Q: The target is ribosome hibernation promoting factor from Cellvibrionales: MQINITGHHVEITDAIRDAVNAKMEKIQQQFPDVASIHVIATVEKHEQIAEASTHYLGQDVSAKAKAGDLYQAINEMTSKLTSLMKRQKEKVKSHSHEKPLAVEEIATETEIEIEQD

The starting antibody Fv, with heavy (HC) and light (LC) chains each numbered sequentially, is: VH: DVQLQESGPSLVKPSQTLSLTCSVTGDSVTSGSWSWIRKFPGNRLEYMGYVFSSARKNYNPSLKSRISITRDTSKNQYYLDLNSVTTEDTATYYCANNPYDYWGQGTLVTVSA VL: DIVLTQSPATLSVTPGNSVSLSCRASQSVVYVLHWYQQKSHESPRLLIKFAKESLSGIPSRFSGSGSGTDFTLSINSVETEDFGMYFCQQTYTPTSTFGGGTKLEIK

Folding the sequences together gives this model.
């Protein structure tokens, strides 16, 4: 699995890289079909932002979290990304089962950050 | 109801850049994935690439050195630029969303001297 | 790249008969395979997604089956409006691929 990390207003130090790699390796263990994950770390005056995106089982997914600490933002982003990937895995492998996914999918989609041009 | 429509030149000269626009209504180009696909004479479909969020694009490796897909959120449009075209790039070009439900009507682009 | 091989290349059928179209992947795509119909001078139309999932507005005579590497589109009691090209597509990988297509023609 490839992990690409980009910093916005922050240098991607070895500590940041190690923290991201550790979280993404746990994702790979749970989702071995993932080829790559792209991570953006953003540091602003009053908030730290972590975002990740990947293509998993035919669906592009993205998760974003804000916190006062970048490592906390990475942890929260990773938890959200894991939840989205679990839902996609179940959707693809269990498409013949009835599931009450509409409410959770709506709530999850509101957490996906919209790109700004 | 999502609608997509391609626009751009129908004739491009070899070595030039082919530039197409996809106009989207009924959904935001910042939501989901937005693709370019082409159909050659002889009914062969080729995936060209897509754009998803600012961190993620995918291009067909056969086109990677020549293709660029971008978007403009204020206009709700996304774009194809294909550099250094040859007559082999003559095709009908489609924009489409992922996952798969909506396609533009297609635009025929001929590359000829 | 994942190669999708569709067979037969051309299929001639008398309306009212049933047919099956094959799509074989060079490696497993699990269930992440979709079927399209394209009539002359029209855009592709999604018939089946995720190998088996039916869509609103698609006639029930269209159905999909298979998983992994072998996939089938079935058309029960073919109607004259069904002629045209049929394509399979995988989106299991970020770089999507299409099959070469099957031409369905009225005998």
């Amino acid at each position: 699995m490839q992990i690409n990390i980009t910093g916005h207003h922050v240098e991607i130090t070895d500590a940041i890289r190690d923290a991201v790699n550790a979280k993404m390796e746990k994702i790979q263990q749970q989702f071995p079909d993932v080829a790559s994950i792209h991570v953006i770390a953003t540091v602003e005056k009053h908030e730290q932002i972590a975002e990740a995106s990947t293509h998993y089982l035919g669906q592009d997914v993205s998760a974003k979290a804000k916190a006062g600490d970048l490592y906390q933002a990475i942890n929260e982003m990773t938890s959200k990304l894991t939840s989205l990937m679990k839902r996609q895995k179940e959707k693809v492998k269990s498409h013949s089962h009835e599931k009450p996914l509409a409410v959770e999918e709506i709530a999850t989609e509101t957490e996906i950050e919209i790109e700004q041009d | 109801d999502v609608q997509l429509q391609e626009s751009g030149p129908s004739l491009v000269k070899p070595s030039q850049t082919l530039s197409l626009t996809c106009s989207v209504t009924g959904d935001s180009v910042t939501s989901g994935s937005w693709s370019w696909i082409r159909k050659f004479p002889g009914n062969r479909l080729e995936y060209m690439g897509y754009v998803f969020s600012s961190a993620r694009k995918n291009y067909n490796p056969s086109l990677k050195s020549r293709i660029s897909i971008t978007r403009d959120t204020s206009k709700n449009q996304y774009y194809l630029d294909l550099n250094s075209v040859t007559t082999e790039d003559t095709a009908t070009y489609y924009c489409a969303n992922n996952p798969y439900d909506y396609w533009g009507q297609g635009t025929l682009v001929t590359v000829s001297a | 790249d994942i190669v999708l091989t569709q067979s037969p290349a051309t299929l001639s059928v008398t309306p009212g008969n049933s047919v099956s179209l094959s799509c074989r992947a060079s490696q497993s795509v699990v269930y992440v395979l979709h079927w399209y119909q394209q009539k002359s001078h029209e855009s592709p139309r999604l018939l089946i997604k995720f190998a088996k999932e039916s869509l609103s507005g698609i006639p029930s005579r269209f159905s999909g089956s298979g998983s992994g590497t072998d996939f089938t589109l079935s058309i029960n009691s073919v109607e004259t409006e069904d002629f045209g090209m049929y394509f399979c597509q995988q989106t299991y990988t970020p770089t999507s691929t299409f099959g070469g297509g099957t031409k369905l023609e009225i005998k």

A: Every structure and outcome here is computed, with no assay behind it.

Q: In what direction, if any, would HC Y50S/F52Y/S54A move predicted binding?

A: Downward. These CDR-H2 substitutions remove an aromatic ring at 50 and shift a hydroxyl from 54 to 52. Neither the starting design nor the variant docks reliably, so no contact explains the drop. The start remains the parent.

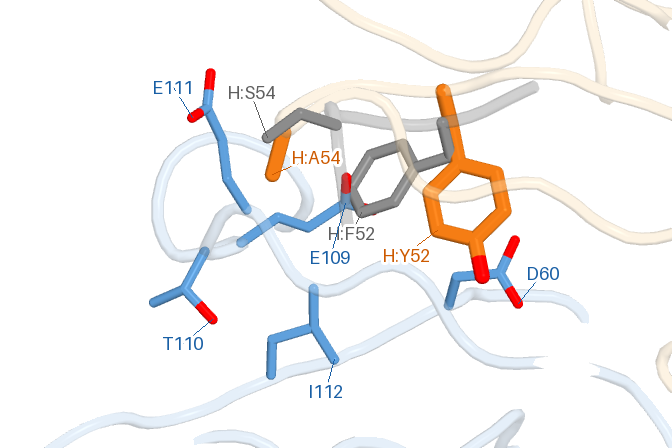
HC F52Y/S54A near target D60 and E109 to I112, with old side chains gray, new ones orange and target residues blue. The close-ups each come from a single predicted structure, whose polar contacts are dashed; the text follows the consensus of the predictions, so the two can differ.

Q: Is HC F52L/R56Q with LC Y31E a stronger binder?

A: No, it is predicted to be weaker and is dropped. CDR-H2 loses a ring and a positive charge, while CDR-L1 gains an acid. The pose is still uncertain, and their effects cannot be separated.

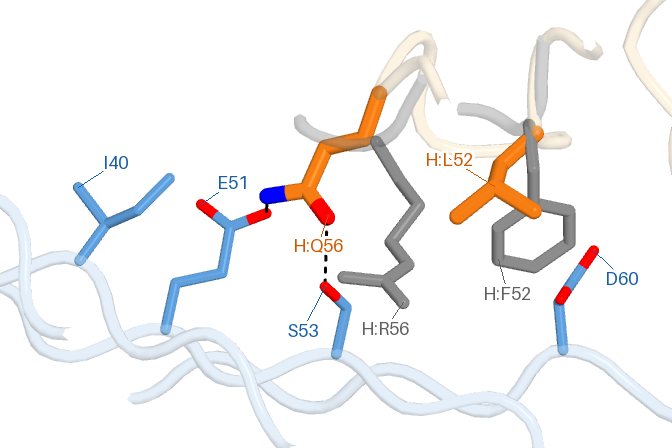
HC F52L/R56Q near target I40, E51, S53 and D60.

Q: Following HC F52L alone, how does the binder compare with the parent?

A: Its predicted binding is worse, so F52 stays. Leucine is also hydrophobic, which suggests that the ring's size or flatness matters, though there is no dependable pose to show why.

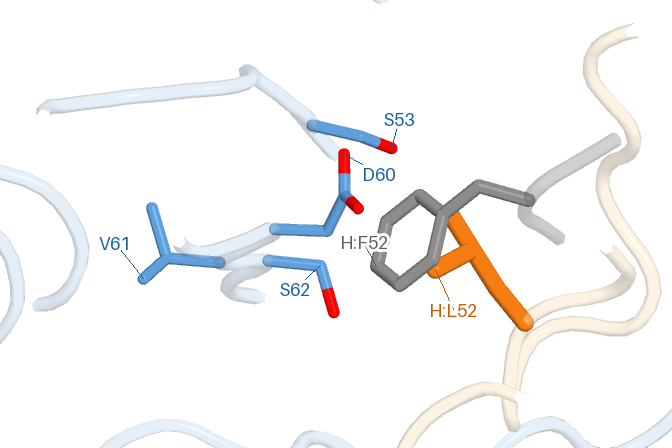
HC F52L near target S53, D60, V61 and S62.

Q: Which way would LC Y31K move binding?

A: Sharply upward in the prediction, making this the new parent. With lysine in CDR-L1, the antibody settles into a defined pose. Yet K31 only grazes target V92, too little to explain so large a gain.

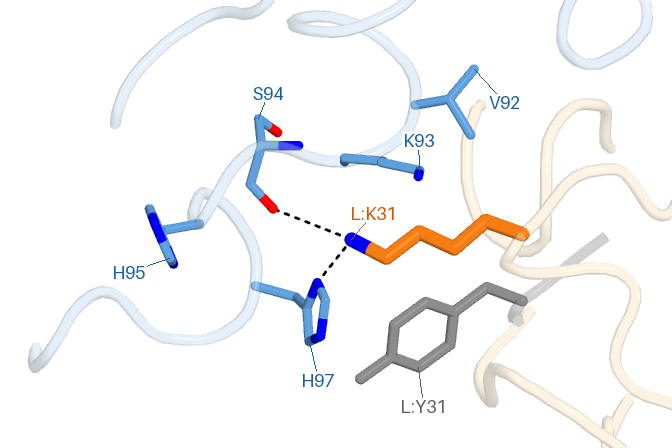
LC Y31K near target V92, K93, S94, H95 and H97.

Q: Does HC S54D make a stronger binder?

A: No, a far weaker one is predicted, and it is discarded. In the parent, this CDR-H2 serine hydrogen-bonds to target E51. Aspartate cannot donate that bond and would put one negative charge beside another, which probably explains why the variant no longer docks reliably.

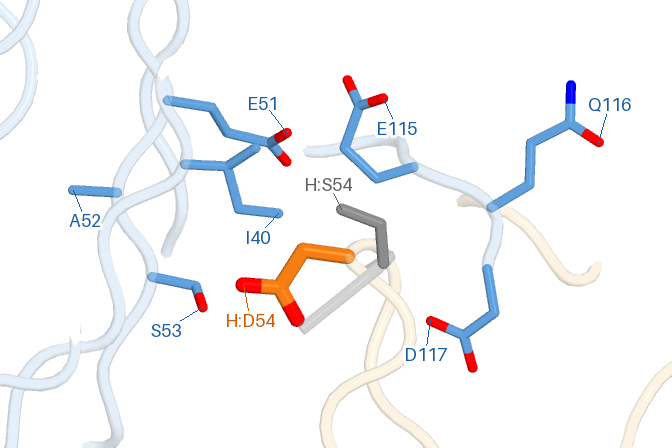
HC S54D, overlaid on the parent's pose, near target I40, E51, A52 and S53.

Q: After HC R56F, how does binding compare with the parent's?

A: It is predicted to be far better, and this becomes the parent. The CDR-H2 arginine lies against target T54 and H55 and forms a salt bridge with D60. Phenylalanine gives up the bridge but keeps the other contacts and extends to target H38 and S53. A nonpolar side chain apparently suits this strand surface better than a flexible, charged one that is costly to pull out of water.

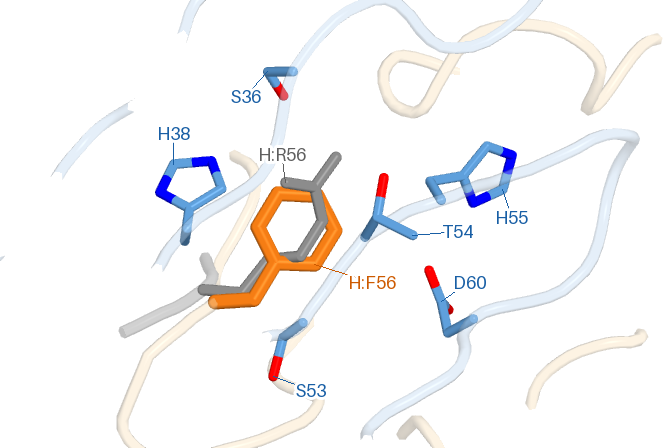
HC R56F near target H38, S53, T54, H55 and D60.

Q: Where would HC Y50F with LC E53Y/Y92W take binding?

A: Steeply downward, the model predicts, so the parent stands. HC Y50 hydrogen-bonds to target H55 and D60, which phenylalanine cannot do. LC Y92, in CDR-L3, hydrogen-bonds to target D33 and rests against D33 and L57, where tryptophan may be too bulky. LC E53 has no lasting contact. The variant's pose is unreliable, and no single substitution can be blamed.

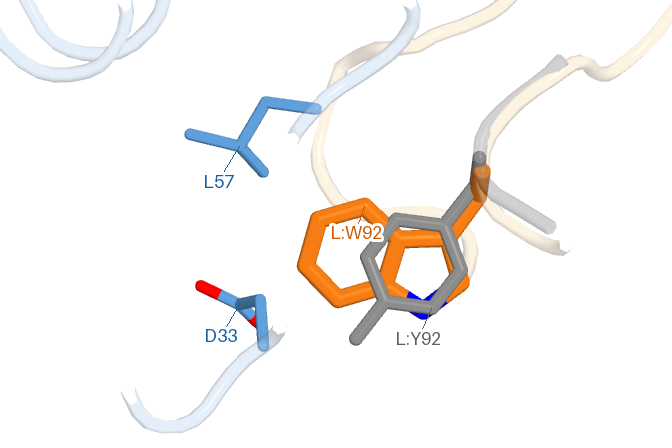
LC Y92W, overlaid on the parent's pose, near target D33 and L57.

Q: Is the LC K52Q variant a stronger binder?

A: No, it is expected to bind about as well, and the parent is unchanged. The CDR-L2 lysine only brushes target H95, whereas glutamine hydrogen-bonds to that residue's backbone. Such a bond may merely replace one with water.

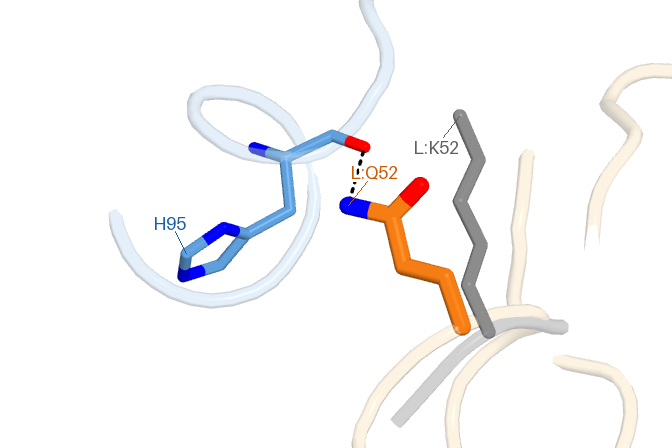
LC K52Q near target H95.

Q: With LC V32I, how does the binder measure up to the parent?

A: It is predicted to bind worse, so valine stays. In CDR-L1, V32 sits against target L57, and isoleucine also reaches target V92. Elsewhere, however, HC F52 loses its contact with target S53, HC S53 its hydrogen bond to the same residue, and HC A55 its contact with target I40. The extra methyl group may nudge the heavy chain out of place.

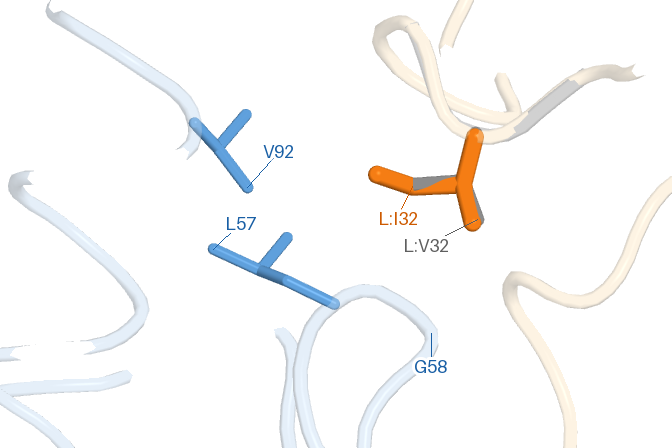
LC V32I near target L57, G58 and V92.

Q: In what direction would HC G32Q/S33R with LC E53L move binding?

A: Far downward in the prediction, and the variant is set aside. HC G32 and LC E53 make no persistent contact, but HC S33, in CDR-H1, hydrogen-bonds to target D60. Arginine could pair with that acid, yet may not fit where serine does. With simultaneous changes and no trustworthy pose, that remains a guess.

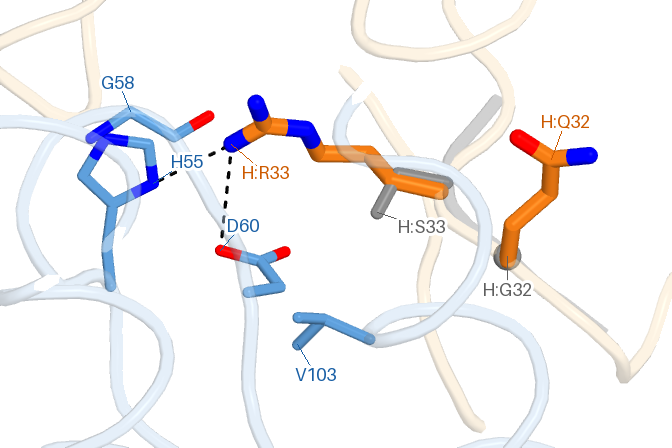
HC G32Q/S33R near target H55, G58, D60 and V103.

Q: Is HC Y50H with LC K52Q/P94V a stronger binder?

A: Yes, it is predicted to be stronger and becomes the parent. HC H50 keeps a hydrogen bond to target D60, though not tyrosine's bond to H55. LC Q52 bonds to the backbone of target H95, and LC V94, in CDR-L3, leans on target H55 as proline did.

The pose also shifts. HC S54 takes over from HC S53 in hydrogen-bonding to target S53, and HC F52 leaves target V61 and S62. Since LC K52Q alone made little difference, the gain probably involves the other substitutions, but neither is isolated.

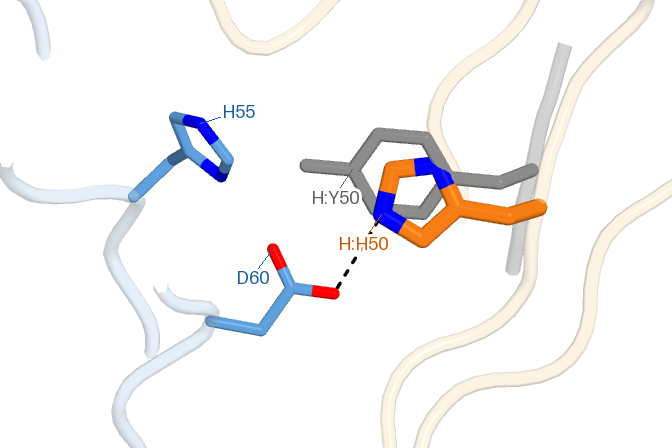
HC Y50H near target H55 and D60.

Q: Following HC F52G, how does binding compare with the parent's?

A: It is modelled as worse, so F52 is kept. The ring covers target S53, T54 and D60, while glycine holds no contact and the pose moves. Together with the earlier leucine result, this suggests that the position needs a broad, flat side chain.

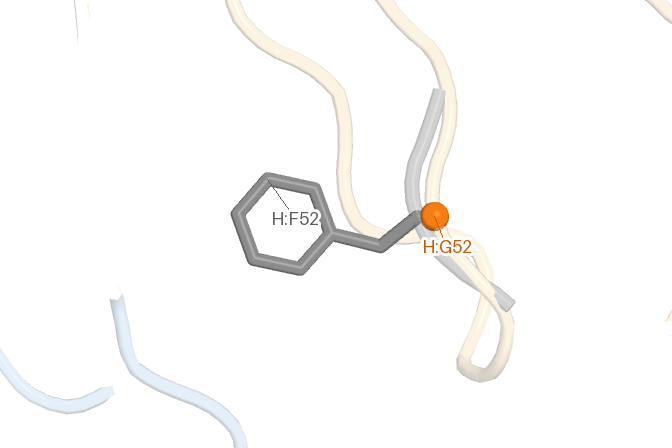
HC F52G, with no target residue close enough to be drawn.

Q: Which way, if any, would HC F56P move binding?

A: Neither way; predicted binding stays put, as does the parent. In the current pose F56 rests only on target H38, and proline does the same. HC F52 regains target V61 and S62, and HC S54 switches its hydrogen bond from target S53 to E51. Nonpolar contact at 56 seems to suffice without an aromatic ring.

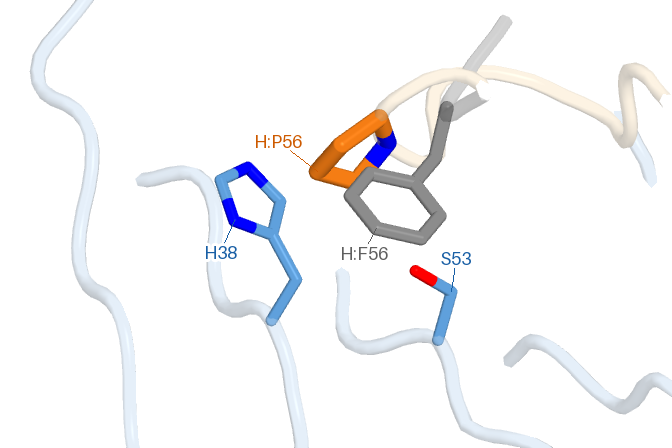
HC F56P near target H38 and S53.

Q: Does HC S33Q with LC F50A/T91I bind more strongly?

A: No, it is predicted to bind far more weakly and is not kept. HC S33 hydrogen-bonds to target D60, LC F50 in CDR-L2 lies on helical target residues K91 and V92, and LC T91 in CDR-L3 hydrogen-bonds through its backbone to target H55. The variant has no settled pose. Crowding at D60, loss of the ring or a disturbed CDR-L3 could each contribute.

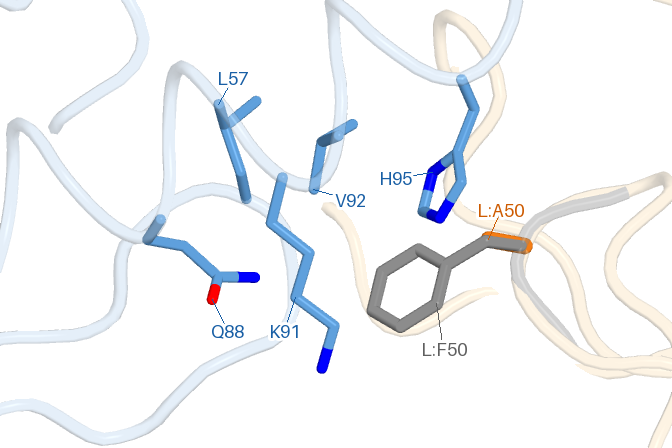
LC F50A, overlaid on the parent's pose, near target L57, Q88, K91, V92 and H95.

Q: After LC Y92F, how does the binder compare with the parent?

A: It is expected to bind comparably, and the parent stays. Phenylalanine loses the hydrogen bond to target D33 but still rests against D33 and L57, so the hydroxyl appears dispensable.

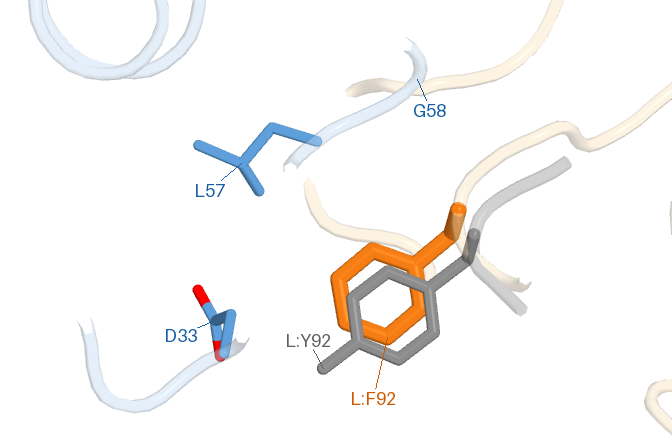
LC Y92F near target D33, L57 and G58.

Q: Which design is best overall?

A: The one carrying HC Y50H/R56F and LC Y31K/K52Q/P94V, which has a confidently modelled interface and far better predicted binding than the start: VH: DVQLQESGPSLVKPSQTLSLTCSVTGDSVTSGSWSWIRKFPGNRLEYMGHVFSSAFKNYNPSLKSRISITRDTSKNQYYLDLNSVTTEDTATYYCANNPYDYWGQGTLVTVSA VL: DIVLTQSPATLSVTPGNSVSLSCRASQSVVKVLHWYQQKSHESPRLLIKFAQESLSGIPSRFSGSGSGTDFTLSINSVETEDFGMYFCQQTYTVTSTFGGGTKLEIK

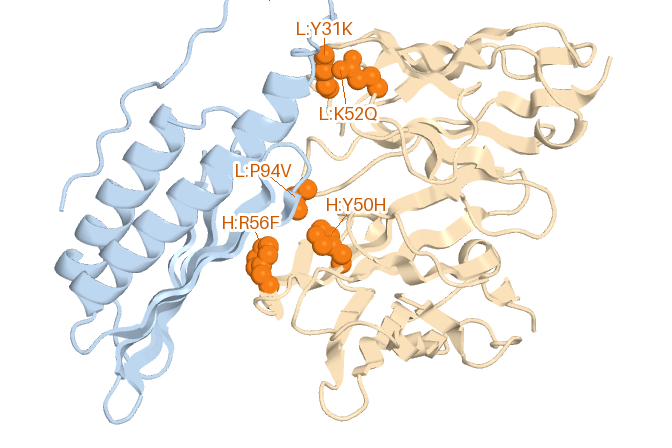
The final complex, with the target pale blue, the binder pale orange and side chains that differ from the start as orange spheres.

Q: What does this target want from a binder?

A: On the target's strands, the predictions favor hydrogen-bond donors toward D60, supplied by HC S33 and H50, and a serine at HC 54 that can reach target S53 or E51. They favor phenylalanine at HC 52, over target S53, T54 and D60, and a nonpolar residue at HC 56 against target H38.

In the light chain, the favored design holds target H55 with V94 and the backbones of T91 and T93. It places a compact valine at LC 32 against target L57, tyrosine or phenylalanine at LC 92 against target D33 and L57, and LC F50 on target K91 and V92. Lysine is strongly preferred to tyrosine at LC 31, for reasons the contacts leave open.

The predictions argue against an acid at HC 54, a smaller side chain at HC 52 and extra bulk at LC 32. Longer residues at HC 33 are suspect too, though they appear only in combinations. An added polar contact need not help, and losing a salt bridge can be worthwhile when nonpolar contact takes its place.